Engineer: The target is the phosphohistidine phosphatase SixA from Nitrososphaerota: MMIVFLLRHGKAARPSTLIHSDHMRPLTNEGRSEMVKIGRALKHLDIQPDMLVSSPLVRSVQTAEIVSEYVDASITLWDELKPESHPSATLKLIQSLHVKSIMLVGHEPHLTDLISHMISATMLPISLKKGGLACIRMPAKGFASLRYLLTPRQMGKM

The starting design is a 68-residue minibinder: DSVAEIILIAAKDPKKGRLAIIFLKHALETGRLTPEDIAAIREAMSPKYKKKFDKALREFRRRERRRQ

Backbone model:
Amino acid sequence: MMIVFLLRHGKAARPSTLIHSDHMRPLTNEGRSEMVKIGRALKHLDIQPDMLVSSPLVRSVQTAEIVSEYVDASITLWDELKPESHPSATLKLIQSLHVKSIMLVGHEPHLTDLISHMISATMLPISLKKGGLACIRMPAKGFASLRYLLTPRQMGKM
Amino acid sequence: DSVAEIILIAAKDPKKGRLAIIFLKHALETGRLTPEDIAAIREAMSPKYKKKFDKALREFRRRERRRQ
Repeated sequence: MMIVFLLRHGKAARPSTLIHSDHMRPLTNEGRSEMVKIGRALKHLDIQPDMLVSSPLVRSVQTAEIVSEYVDASITLWDELKPESHPSATLKLIQSLHVKSIMLVGHEPHLTDLISHMISATMLPISLKKGGLACIRMPAKGFASLRYLLTPRQMGKM
Repeated sequence: DSVAEIILIAAKDPKKGRLAIIFLKHALETGRLTPEDIAAIREAMSPKYKKKFDKALREFRRRERRRQ
């Protein structure tokens, strides 16, 4: 049995000529401030994943950096969390792990597609807001279930 | 941009040294850096992050030898 936390990266800068590529788009100051509030909420909820994994895109890594201070975990990068990645590749990696809990920092619609694959749904009608959190229970056998979905607003009030 | 260029840009900014180390570790594990890339990235880093760089590279090389 594994608990899978899925966190969408914070608000990022819009594309501009000063940003070399989409890969390099950083969090805004607002995005960073919000992710500090999210980190405090994660600590309040006593969320301590055995692994903290991020997409290699800068905005995702910066989100993971902020969160890592509150959940006391080091950051690993997976290409399988990039926005263009196929969710089945991501799920295969998760299923190969022998940990009790993992937090994944990534992008929409990839995170929702991944949740759908875990639950064996075709097109789950949910979405994660930037800084939003989903919690999935993945049993050793059978289908995963969505335990909860928290918005940044809900987490910011904790 | 190539992976090496992204890391080099981060390494040249003293405020982004931690980010550069995170990217370096990933690029080493996925085999995306030449010896020339590794040398250039190291040279661009502040002394603090050169120490962290050297540690990351030693740990990678140790893991690589165990896989053989």

Where does it sit?

Analyst: The binder's N-terminus and first helix meet target H20, H23 and M24. Its second helix lies across a hydrophobic patch of target P56, V58, V61 and L77, bordered by the acidic E65, E69 and D79. All structures and binding changes here are computed, and none is confirmed by measurement.

Engineer: Each round alters the best design so far, starting with the binder swap A10L. True or false: this variant is predicted to bind less tightly.

Analyst: False; it is predicted to bind more tightly, and the swap is kept. A10, in the first helix, has no steady target contact, whereas leucine reaches target M24. The added hydrophobic packing probably explains the gain.

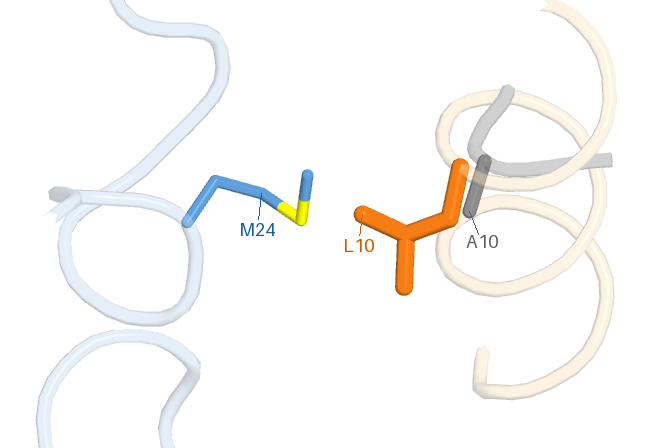
A10L beside target M24, with the old side chain gray, the new one orange and the target blue. Each close-up shows one of several predicted models, with close polar atoms joined by dashes; a bond that most other predictions lack is treated as absent in the text.

Engineer: Do I9L and R18H together give the target a stronger partner?

Analyst: No, a far weaker one is predicted, so both are dropped. Binder I9 rests against target H20 and M24, and R18, in the second helix, forms salt bridges with target E65 and E69. The variant cannot be placed reliably. A shorter, mostly neutral histidine would struggle to keep those bridges, but either swap could be responsible.

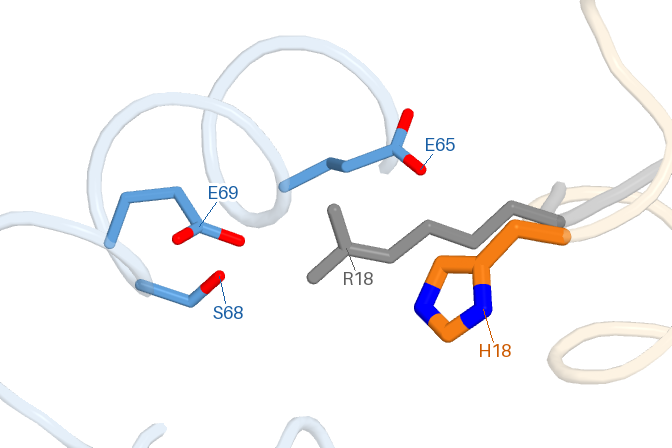
R18H with target E65, S68 and E69.

Engineer: Does D1L with I9M bind less or more avidly than the best design so far?

Analyst: Less avidly, as modelled, and neither stays. At the binder's N-terminus, leucine trades a hydrogen bond to target S21 for packing against target M24. Binder M9 still touches that methionine but leaves target H20, and binder L10 loses its contact. The side chains may be competing for one small surface.

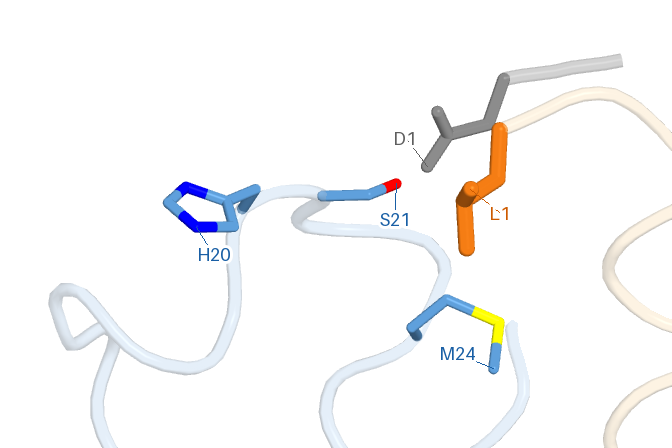
D1L with target H20, S21 and M24.

Engineer: Summarise the binding consequence of I22M.

Analyst: Greatly reduced predicted binding, so isoleucine stays. From the second helix, I22 nestles against target V61, I75 and L77; with methionine, no trustworthy arrangement emerges. Both are hydrophobic, which suggests that this patch needs the compact, branched shape.

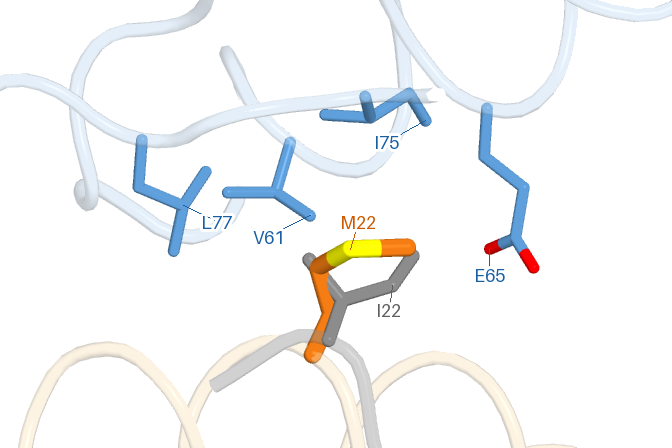
I22M with target V61, E65, I75 and L77.

Engineer: In which direction does D1K push binding?

Analyst: Downward in the prediction, and it is set aside. Lysine lies against target H20 but gives up the hydrogen bond to target S21. Aspartate can accept a bond from a serine hydroxyl, which lysine's side chain cannot, and that may be the difference.

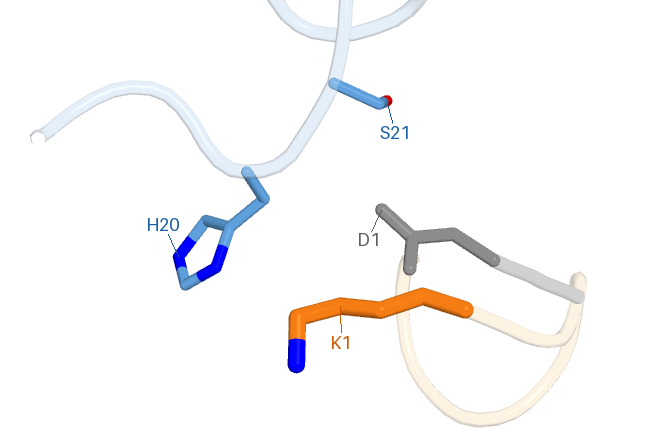
D1K with target H20 and S21.

Engineer: True or false: R18K with H26S binds less tightly than the best design so far.

Analyst: True, far less tightly by prediction, and both are discarded. Binder R18 pairs with target E65 and E69. Binder H26, further along the second helix, touches target L77 and hydrogen-bonds to its backbone and to target D79. The variant's placement is uncertain. Lysine keeps the charge with different geometry, and serine lacks histidine's reach, but this round cannot separate their effects.

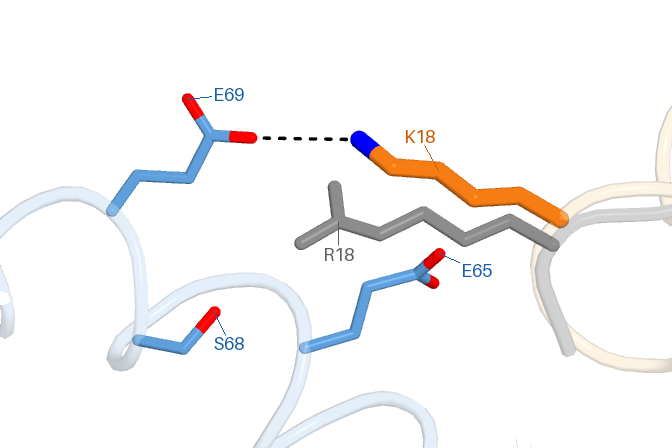
R18K with target E65, S68 and E69.

Engineer: Does A27G make a stronger partner?

Analyst: Yes, a much stronger one is predicted, and it joins A10L. Neither residue at this second-helix position has a steady target contact, and binder F23 stops touching target H23. The contacts do not explain the gain.

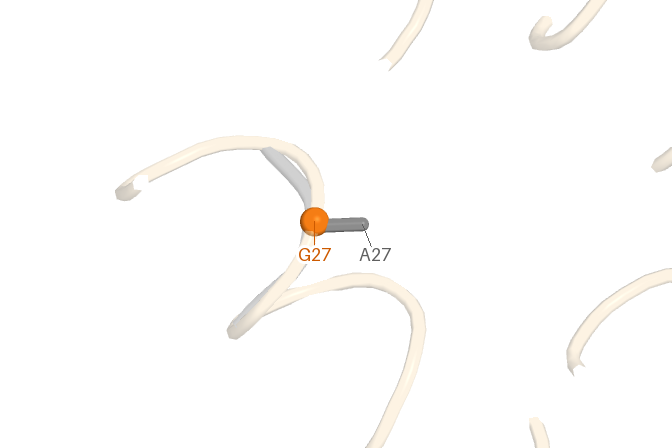
A27G in the binder.

Engineer: Does the I6E variant bind less or more avidly?

Analyst: About equally avidly in the model, so I6 remains. Glutamate keeps the first helix's packing against target H23 and M24 and adds a hydrogen bond to target S21, while binder I22 picks up target E65. However, binder D1 loses its bonds to target H20 and S21, and binder E5 its bond to target H20. The gains and losses may cancel.

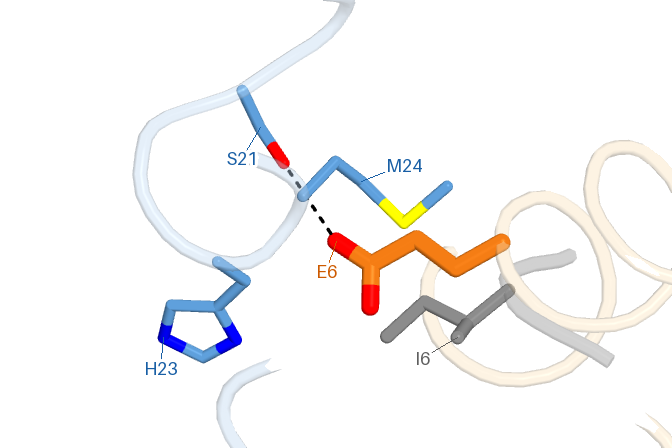
I6E with target S21, H23 and M24.

Engineer: Summarise what I7T with M45F does to binding.

Analyst: Enhanced binding is predicted, and both are carried forward. Binder position 7 is in the first helix and 45 is in a loop, and neither steadily touches the target before or after. The contacts offer no explanation, and neither swap can take the credit alone.

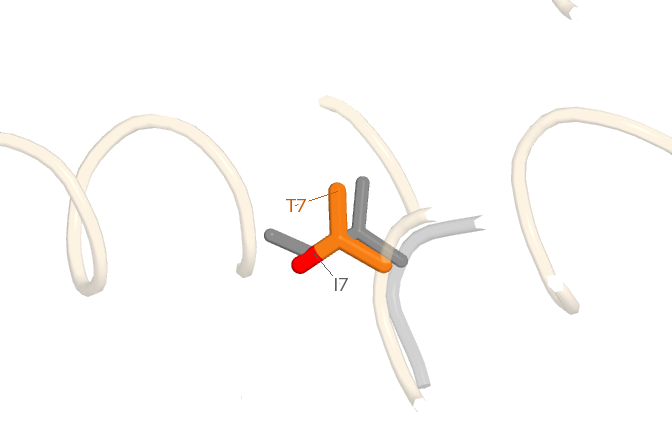
I7T in the binder.

Engineer: Which way does L19F push binding?

Analyst: Sharply downward, as computed, so leucine stays. Both side chains reach from the second helix to target V61 and Q62. Elsewhere, binder S2 gains target H23, but binder D1 loses target S21 and binder I9 loses target H20 and M24. The bulkier ring may disturb how the first helix sits.

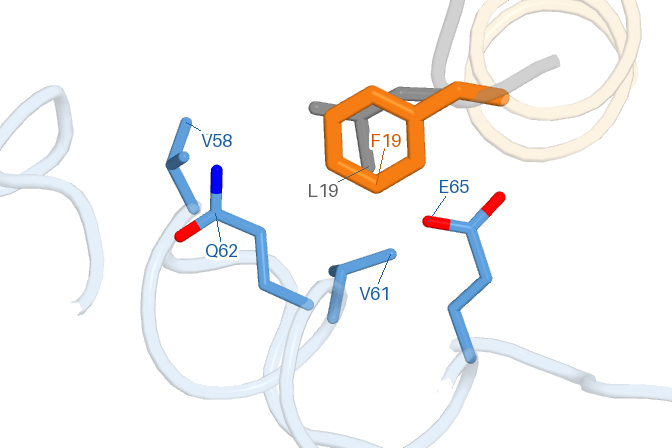
L19F with target V58, V61, Q62 and E65.

Engineer: True or false: D1G with H26Y binds less tightly.

Analyst: True, according to the prediction, and neither is kept. Glycine forfeits the bond to target S21. Tyrosine lies against target P56, L77 and D79 and still bonds to that aspartate, but loses the bond to the target's backbone. Binder L10 also leaves target M24. The missing hydrogen bonds may matter, though each swap's share is unknown.

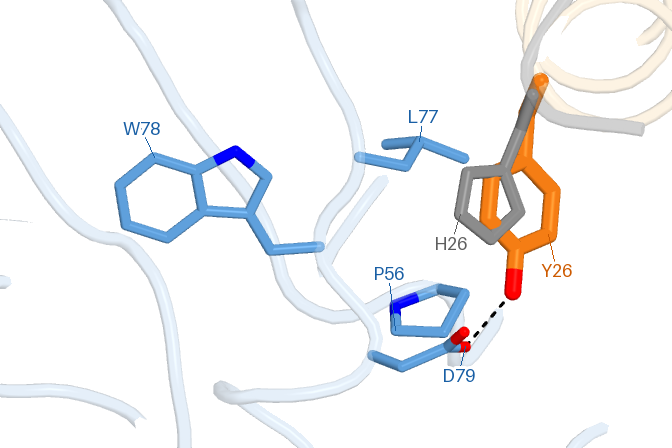
H26Y with target P56, L77, W78 and D79.

Engineer: Does H26A alone give the target a stronger partner?

Analyst: No, a weaker one is expected, so histidine stays. Alanine touches target I75 and L77 but makes neither hydrogen bond, and the binder shifts. Its V3 and T30 now engage target L77 and its I22 meets target E65, while its D1, I9 and L19 lose target S21, H20 and V61, respectively. Histidine seems to hold the binder in register.

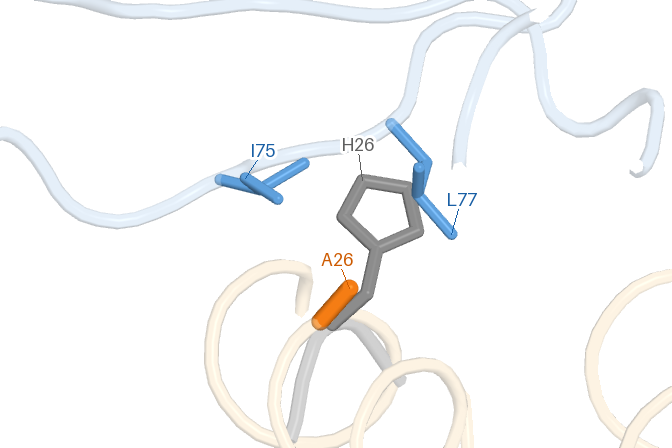
H26A with target I75 and L77, the old binder laid onto the new pose.

Engineer: Is the R32H variant a less or more avid binder?

Analyst: About equally avid by prediction, and R32 is retained. This loop arginine forms a salt bridge with target D79, whereas histidine makes no lasting contact. The bridge apparently adds little, as is common for charge pairs exposed to water.

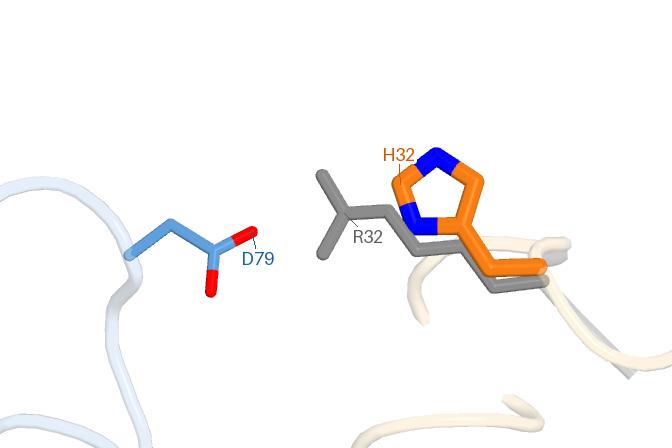
R32H with target D79.

Engineer: Summarise the effect of H26D on binding.

Analyst: Much reduced binding is predicted, and the swap is dropped. Aspartate still touches target L77 but loses both hydrogen bonds. It also puts a negative charge near target D79, and that repulsion could explain why the loss is larger than with alanine.

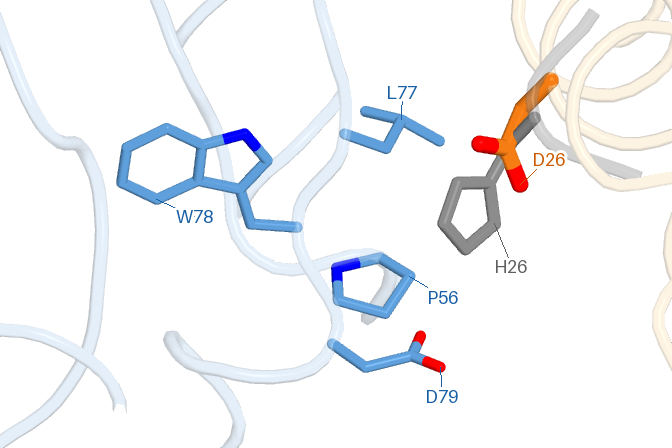
H26D with target P56, L77, W78 and D79.

Engineer: In which direction does E5T move binding?

Analyst: Nowhere much; predicted binding stays put, and E5 remains. This first-helix glutamate hydrogen-bonds to target H20, which threonine only grazes. That bond appears dispensable.

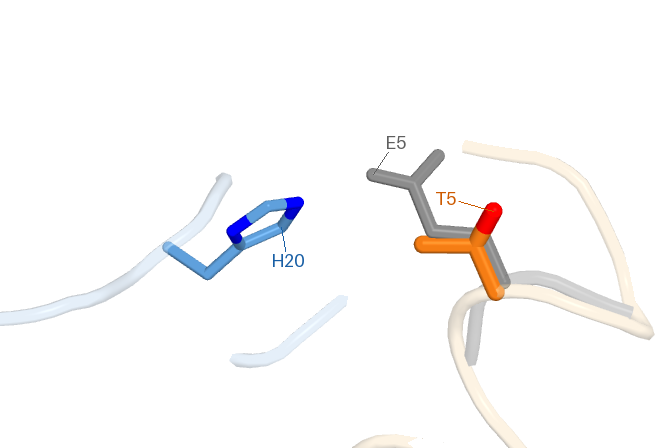
E5T with target H20.

Engineer: True or false: L10Y binds less tightly than the best design so far.

Analyst: True, its modelled binding is weaker, so leucine stays. Tyrosine meets target V58 in place of M24. Binder L19 gains target E65, but binder D1 and I9 lose target S21 and H20, respectively. The ring is probably too large for a spot that leucine fills and alanine falls short of.

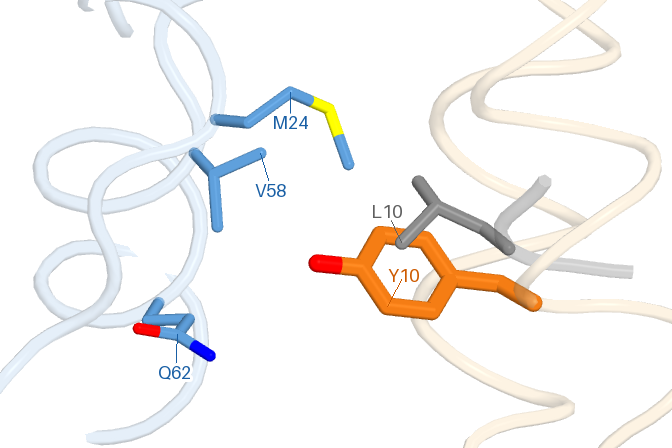
L10Y with target M24, V58 and Q62.

Engineer: Which design ranks best overall?

Analyst: The one carrying I7T, A10L, A27G and M45F. Its modelled interface is confident, and it is predicted to bind far better than the start: DSVAEITLILAKDPKKGRLAIIFLKHGLETGRLTPEDIAAIREAFSPKYKKKFDKALREFRRRERRRQ

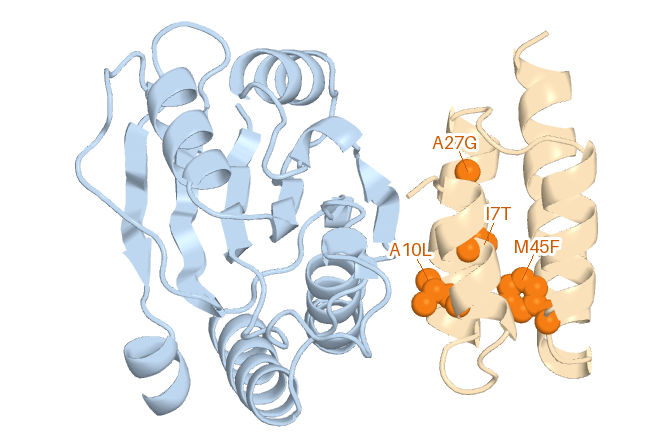
The whole final complex, with the target pale blue, the binder pale orange and the side chains that differ from the start as orange spheres.

Engineer: What does this target want from a binder?

Analyst: The predictions favor a second helix with closely fitting hydrophobic side chains: binder L19 against target V61 and Q62, and binder I22 against target V61, I75 and L77. They favor histidine at binder position 26, bonding to target D79 and the backbone of target L77. Binder F23 covers the hydrophobic patch and binder R18 pairs with target E69, though the first is never varied and the second never alone.

Near the N-terminus, they favor binder D1 bonding to target S21, and aliphatic side chains, notably binder L10, around target M24. Binder positions 5, 6 and 32 tolerate the swaps tried. Binder G27 and the T7 and F45 pair are favored for reasons the contacts do not reveal.

They disfavor aromatic bulk at binder positions 10 and 19, methionine at 22, lysine at 1, and losing the histidine at 26, particularly to an acidic side chain beside target D79.